Nanobody substitutions against a Methylophaga HPt domain-containing protein

A helical serine sat at the heart of the site on the target, an HPt domain-containing protein from Methylophaga. The second complementarity-determining loop (CDR2) of the starting nanobody gathered around it, packing against it and hydrogen bonding to it. Every structure here, and every gain, loss or neutral effect, was a computational estimate and not a measurement.

Target sequence: MERETTHALWDREGAYNRLLNDEALLQKMMQMFLDNVEKAMSVLESSRSQKDFVSIKAHAHKLKGSASAVGALRVVDDCIAIEEAANATDIERIESEMSLLKNDISDIQLTMTDYLNHNTT

Starting nanobody: EVKLVESGGGLVQPGGSLRLSCAASGFTFRRYIMGWYRQTPGKQRDLVADILNSWDTNYGDSVKGRFTISRDNTKNTVYLQMNSLKPEDTAVYYCAASISRSSPPAYWGQGTQVTVSS

The two are predicted to dock like this:
């Protein structure tokens, strides 16, 4: 079942402003997010396959925090939905939300990588 | 200087397996879509497979189910596991790096020959 999202994929301006307009810091945080996102997804998928709802919620919460810091707002929405589904022990919903999360992570990865390549000296 | 260095090519019997490797340097590896292309004489280079991340991969129709692309960002290396090889897979295989799937690759390796023959 499709969930409607109300956020843009990436709010770079918001993240930039929260970091006191420090472009170098924003880019460092973006690189850290991108460096860790595949491991985060692997752990989340492992927790899902084991139906470990406590771990699913904890890892979705952690990913939500790092995504929020860099303005990846659609990923934040996906993580919130996964936390809610884990609280409800709704494995079918977790599976569908994780599919959306994977797509949104691929999209933000491409968007941020393109940005970093254009703004690296 | 950007370098993409392929290895693992060779001569193999039909039904056999090979694993290609491509070691990359001179650019930020994790920021690129890595891919394998192949070319036979007189033809254009065709996409065999590409990979953004562990769940975002593409394969050419003729290799789906037989070939597997993977990458190790800690080693700046992309791999192509080729199983159930057929004579039609005979080609020069090139490693390539792209910023997007809608643009031609920015960087190319020198290629490695794969020959599938009795």

Residues were numbered sequentially along each chain, without an antibody numbering scheme. The serine was target Ser106, met by binder Leu52, Asn53, Trp55 and Asp56. In the binder's CDR1, Arg30 paired with target Asp35, Arg31 lay against target Thr113, Leu116 and Asn117, and Ile33 rested on target Leu110. A script chose the substitutions and applied them to the working design, meaning the best design up to that point.

Trial 1. In our computational screen, R30F+Y32H+W55L was predicted to weaken binding greatly. Binder Arg30 had formed a salt bridge with target Asp35, while Tyr32 had no stable contact. Binder Trp55 had lain against target Glu38, Met41, Lys102 and Ile105, hydrogen bonding to Ser106 and the Lys102 backbone. The variant could not be placed reliably, but losing both the arginine's charge and the broad indole ring was a plausible cause.

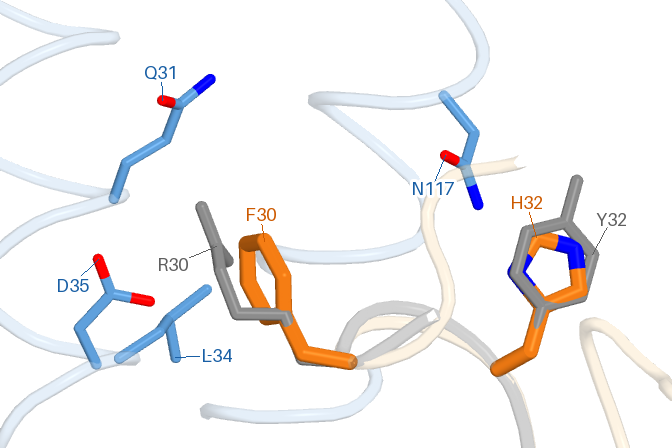
R30F+Y32H overlaid on the earlier pose near target Gln31, Asp35 and Asn117, with old side chains gray, new ones orange and target residues blue. In every panel, a dashed line is a polar contact in that particular model; the text follows the consensus of the predictions, so the two can differ.

Trial 2. We evaluated R30H+L52S+D56Y, which was predicted to bind far more weakly than the working design. Binder Leu52 had packed against target Ser106, Gln109 and Leu110, and binder Asp56 had hydrogen bonded to Ser106. No dependable pose emerged. Serine probably left the leucine's space unfilled, and a mostly neutral histidine would replace Arg30 poorly opposite target Asp35.

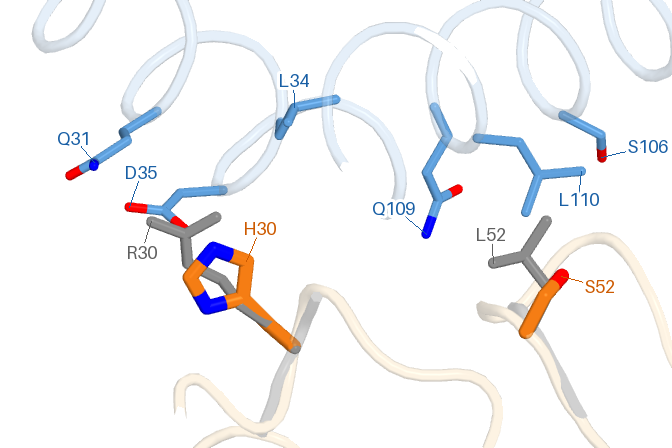
R30H+L52S overlaid on the earlier pose near target Asp35, Ser106, Gln109 and Leu110.

Trial 3. Our calculations indicated that R31F+W55E strongly disfavored complex formation. The variant's contacts were uncertain, including whether phenylalanine could take over from binder Arg31 along target Thr113, Leu116 and Asn117. In the old pose, glutamate in place of Trp55 would bring a negative charge beside the target's nonpolar Met41 and Ile105 and acidic Glu38, a likely mismatch.

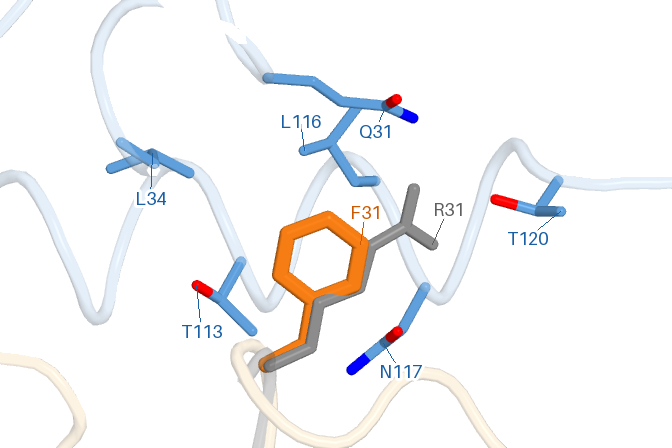
R31F overlaid on the earlier pose near target Thr113, Leu116 and Asn117.

Trial 4. The N53H+S54Y+D56H variant was expected to bind much more weakly than the working design. Binder Asn53 had hydrogen bonded to target Ser106 and Gln109, and binder Asp56 to Ser106, whereas Ser54 had only grazed target Glu38. The bulkier histidines may have disrupted these bonds, although without a reliable pose the loss could not be assigned to any one substitution.

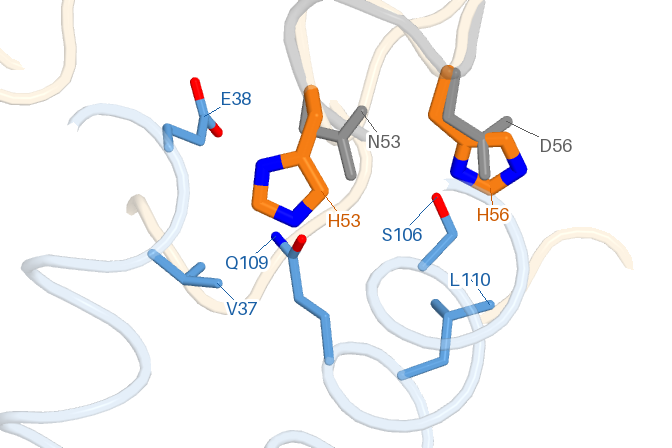
N53H+D56H overlaid on the earlier pose near target Glu38, Ser106 and Gln109.

Trial 5. In the screen, I33E+N53P was predicted to weaken binding sharply. The new arrangement was unresolved. Glutamate put a charge where binder Ile33 had made a hydrophobic contact with target Leu110. Proline lacked the side-chain amide that Asn53 had offered target Ser106 and Gln109, and it may also have distorted CDR2.

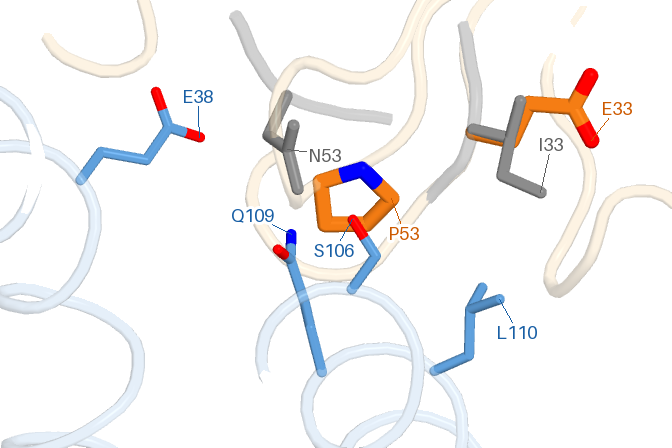
I33E+N53P overlaid on the earlier pose near target Glu38, Ser106, Gln109 and Leu110.

Trial 6. On evaluation, R31Y+D56S+S98N was predicted to bind about as strongly as the working design. Binder Tyr31 gave up the arginine's contacts with target Leu116 and Asn117, packed against Leu34 and Thr113, and hydrogen bonded to target Asp35 and the Gln31 backbone. Its own backbone bonded to Thr113. Binder Arg30, Tyr32 and Ile99 also gained contacts, with the target's Asp35 backbone, Asn117 and Asp114 respectively. However, binder Ser56 lost the aspartate's hydrogen bond to target Ser106, and Asn98 in CDR3 found no steady partner. Gains and losses may have cancelled, and the substitutions were not kept.

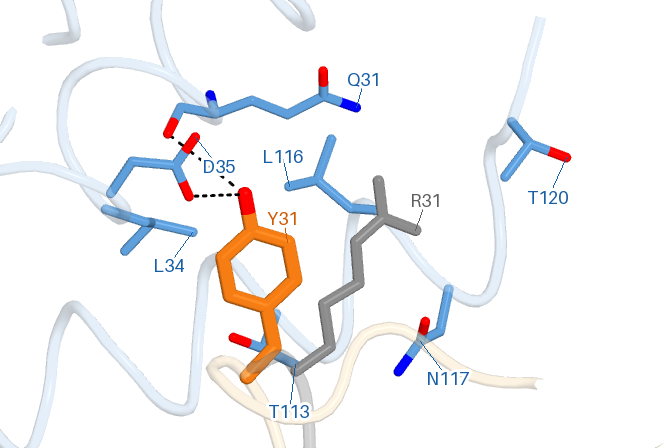
R31Y near target Gln31, Leu34, Asp35 and Thr113.

Trial 7. The calculations indicated that L52Y+S54N+W55D heavily disfavored complex formation. No trustworthy pose was found. A short, charged aspartate could hardly cover target Met41 and Ile105 as binder Trp55 had, and tyrosine may have been too large for the place of Leu52 beside target Gln109 and Leu110. Binder Ser54 had had little contact to lose.

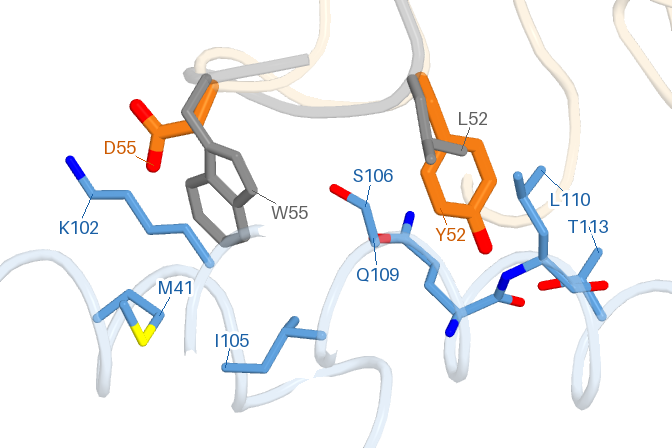
L52Y+W55D overlaid on the earlier pose near target Met41, Ile105, Ser106 and Leu110.

Trial 8. Compared with the working design, R30N+R31Y+N53S was expected to bind more weakly. Its contacts could not be established. Binder Tyr31 had been accommodated in trial 6, so suspicion fell on the other changes: Asn30 could not form a salt bridge with target Asp35, and Ser53 was perhaps too short to link target Ser106 and Gln109.

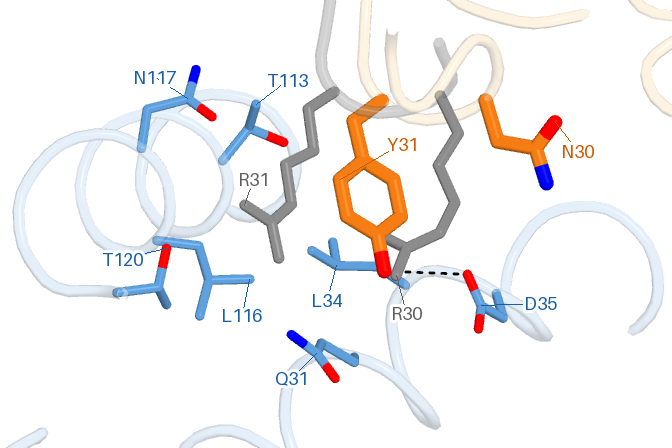
R30N+R31Y near target Gln31, Leu34, Asp35 and Thr113.

Trial 9. Our screen predicted that L52H+W55Y would weaken binding greatly. The model did not settle on a pose. Tyrosine kept an aromatic ring at binder position 55, but offered target Met41 and Ile105 a smaller surface and placed its hydrogen bond donor differently. Histidine brought polarity next to target Leu110. Either change could have accounted for the loss.

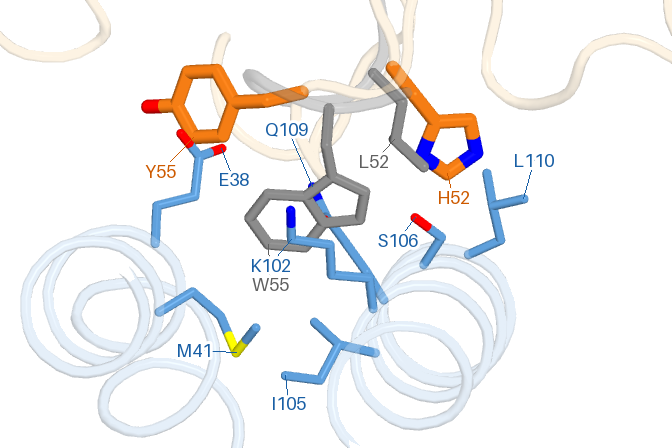
L52H+W55Y overlaid on the earlier pose near target Met41, Ile105, Ser106 and Leu110.

Trial 10. We evaluated I33L+L52W, and its computed binding was far weaker than that of the working design. Binder Ile33 and Leu52 had both leaned on target Leu110. The replacements remained hydrophobic, which suggested that shape also mattered here. Crowding by the tryptophan was plausible, but there was no reliable structure to confirm it.

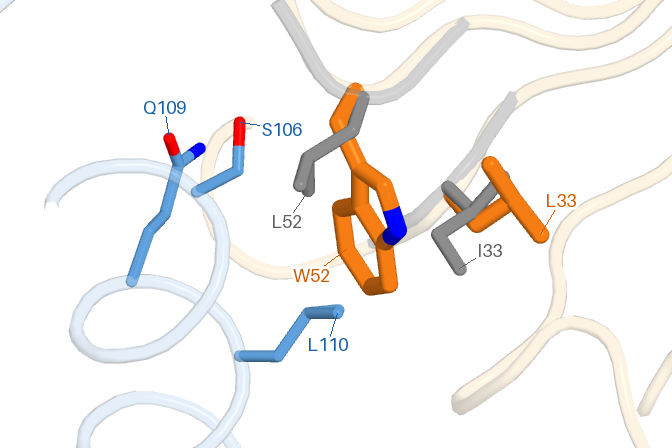
I33L+L52W overlaid on the earlier pose near target Ser106, Gln109 and Leu110.

Trial 11. Our calculations indicated that S98N+A106L was roughly neutral toward complex formation. Neither of these binder CDR3 positions touched the target consistently, before or after. Elsewhere, the salt bridge to target Asp35 passed from binder Arg30 to Arg31, which traded target Leu116 for Gln31. Binder Tyr32 gained a hydrogen bond to target Asn117, and Trp55 lost contact with target Glu38. This reshuffling brought no apparent advantage, and the starting nanobody remained the working design.

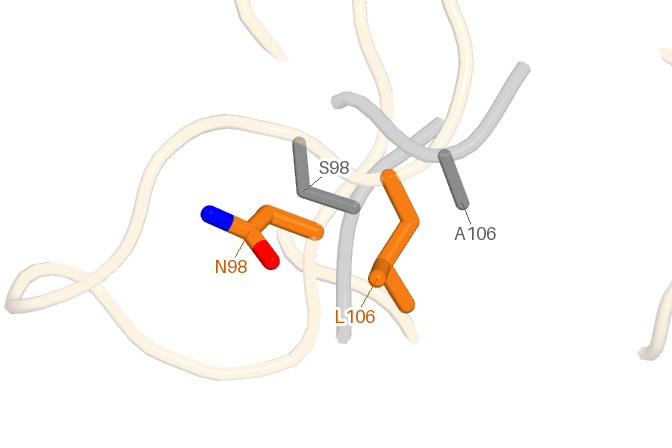
S98N+A106L, with no target residue close enough to be drawn.

Trial 12. The R31Y+I99L variant was expected to bind more tightly, and it became the working design. Where binder Arg31 had lain along target Thr113, Leu116 and Asn117, Tyr31 packed against Leu34 and Thr113 and hydrogen bonded to Asp35. A ring tipped with a hydroxyl seemed suited to this partly nonpolar, partly acidic patch. In CDR3, Ile99 had only brushed target Leu110, Asp114 and Asn117, whereas Leu99 settled against Asn117. Unlike trial 6, this variant retained binder Asp56, but the contributions of its two substitutions could not be separated.

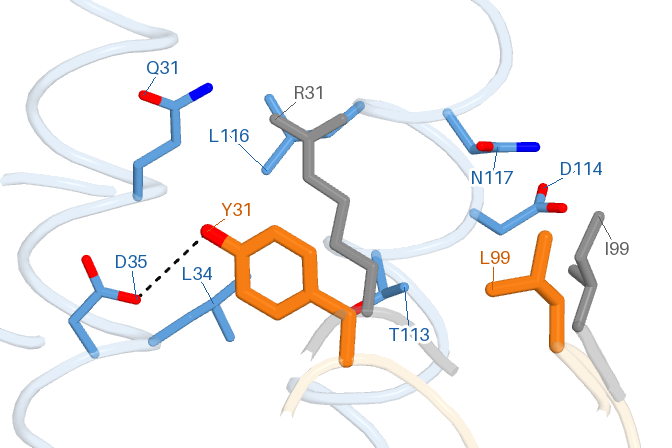
R31Y+I99L near target Leu34, Asp35, Thr113 and Asn117.

Trial 13. In the screen, N53Y+W55D+D56Q was predicted to weaken binding severely relative to the new working design. Each of the replaced binder residues had hydrogen bonded to target Ser106, and Trp55 had also covered target Met41, Lys102 and Ile105. The variant had no convincing placement, probably because the polar network and the adjoining packing were disturbed together.

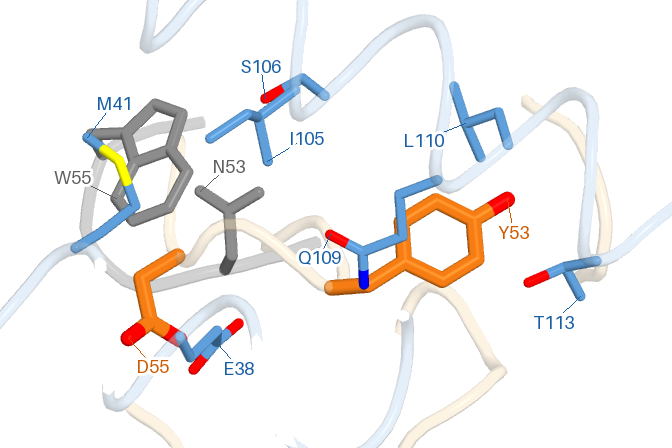
N53Y+W55D overlaid on the earlier pose near target Met41, Ile105, Ser106 and Gln109.

Trial 14. When evaluated, Y32F+L52H+D56S was predicted to bind much more weakly than the working design. Its new contacts were undetermined. Binder Tyr32 had made only glancing contact with target Asn117, and D56S had been part of a neutral variant in trial 6. This pointed tentatively to L52H, which, as in trial 9, would set a polar ring against target Leu110.

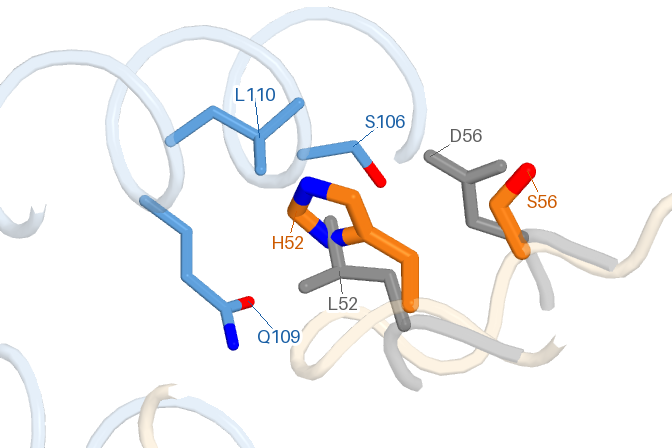
L52H+D56S overlaid on the earlier pose near target Ser106, Gln109 and Leu110.

Trial 15. By our calculations, L52R+D56N strongly disfavored complex formation. The pose was uncertain, but a long, charged arginine seemed a poor substitute for binder Leu52 against target Ser106, Gln109 and Leu110. Asparagine preserved the size of binder Asp56, though it might have accepted a hydrogen bond from target Ser106 less well.

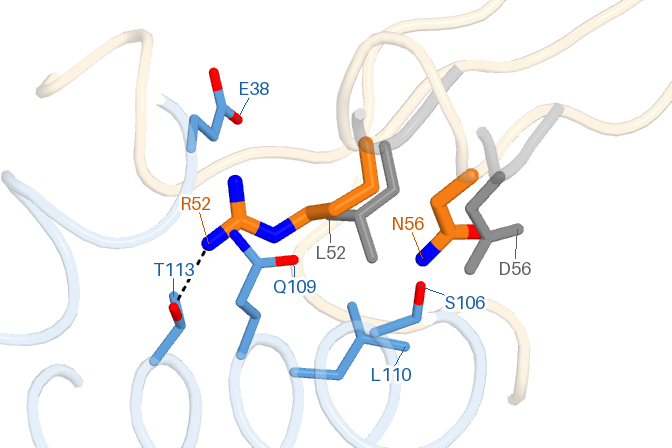
L52R+D56N near target Glu38, Ser106, Gln109 and Leu110.

Trial 16. The N53Q+S54K+W55F variant was expected to bind far less tightly than the working design. It could not be positioned with confidence. Glutamine lengthened binder residue 53, possibly moving its amide out of register with target Ser106 and Gln109, and phenylalanine lacked both the breadth and the ring NH of Trp55. Any attraction between binder Lys54 and target Glu38 apparently did not compensate.

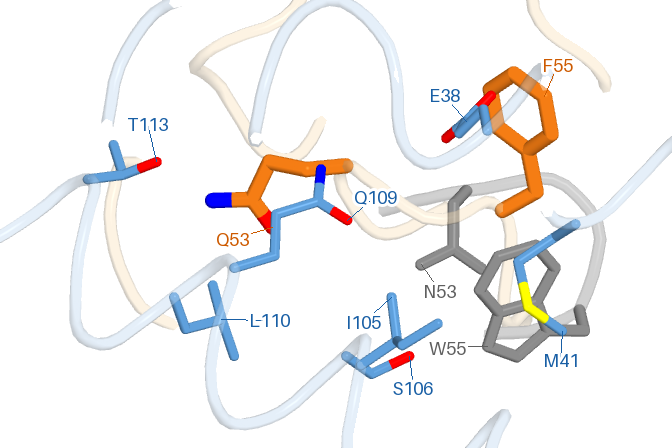
N53Q+W55F overlaid on the earlier pose near target Glu38, Met41, Ser106 and Gln109.

Trial 17. In our screen, S54Y+S98N+P104S was predicted to strengthen binding, and all three substitutions entered the working design. Binder Ser54 had scarcely reached target Glu38. Tyr54 lay along target Glu38, Ser42 and Glu45 and hydrogen bonded to Glu45 and the Ser42 backbone. Binder framework residue Asn73 gained a hydrogen bond to target Glu38, while Tyr31 lost its contact with target Leu34. Binder positions 98 and 104 had no lasting contact before or after, so the tyrosine's longer reach was the likeliest explanation, although it was not tested alone. In trial 4, any benefit of S54Y had presumably been masked by the replacement of Asn53 and Asp56.

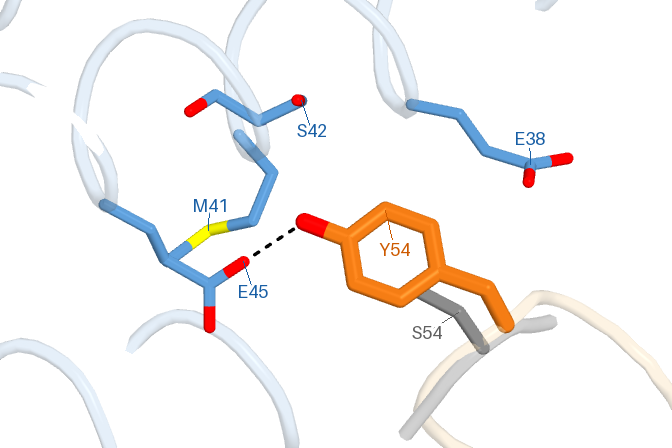
S54Y near target Glu38, Met41, Ser42 and Glu45.

Trial 18. We evaluated N53S+W55H, which was predicted to bind far more weakly than the working design and was not kept. No secure pose was obtained. Both binder side chains became smaller, so serine may have fallen short of target Ser106 and Gln109, while histidine probably covered less of target Met41, Lys102 and Ile105 than tryptophan had.

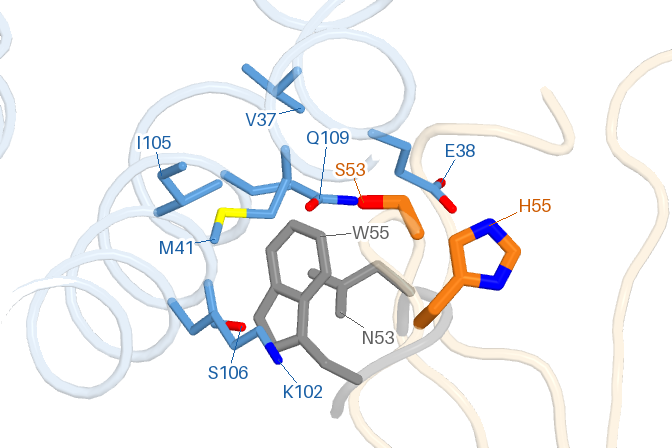
N53S+W55H overlaid on the earlier pose near target Met41, Lys102, Ile105, Ser106 and Gln109.

The best design overall came from trial 17 and carried R31Y+S54Y+S98N+I99L+P104S. Its predicted binding was far better than that of the starting nanobody, and its interface was modelled with moderate confidence.

Final nanobody: EVKLVESGGGLVQPGGSLRLSCAASGFTFRYYIMGWYRQTPGKQRDLVADILNYWDTNYGDSVKGRFTISRDNTKNTVYLQMNSLKPEDTAVYYCAANLSRSSSPAYWGQGTQVTVSS

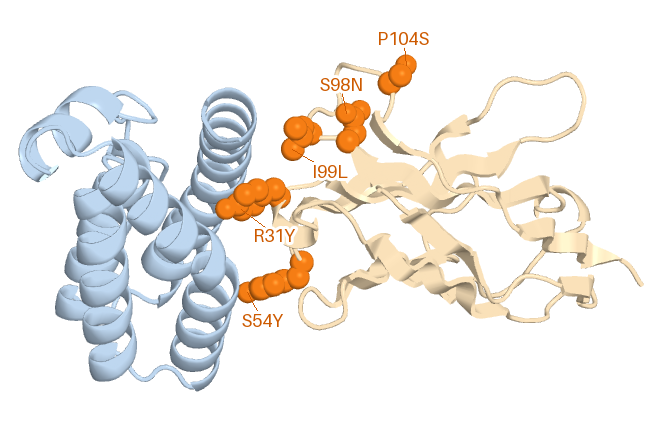
The whole final complex, with the target pale blue, the binder pale orange and the side chains that differ from the start shown as orange spheres.

The predictions favored a binder with an intact CDR2 core around target Ser106. This meant a compact hydrophobic Leu52 against target Leu110, the short amide of Asn53 bonding to target Ser106 and Gln109, and the large indole of Trp55 over target Glu38, Met41, Lys102 and Ile105. In support, binder Asp56 hydrogen bonded to target Ser106, hydrophobic Ile33 met target Leu110, and positively charged Arg30 paired with target Asp35.

Predicted gains came around that core. The favored combinations placed a tyrosine at binder position 54 to reach target Ser42 and Glu45, a leucine at 99 against target Asn117, and a tyrosine at 31, which in the final model rested on target Thr113 and Leu116. Binder positions 98, 104 and 106 had no steady part in the interface.

The predictions argued against replacing binder Leu52, Asn53 or Trp55, even with similar residues, and gave no support for removing the charge at binder position 30 or altering Ile33. Every variant with such a change fared worse, but each carried several substitutions, so these preferences remained inferences from a recurring pattern.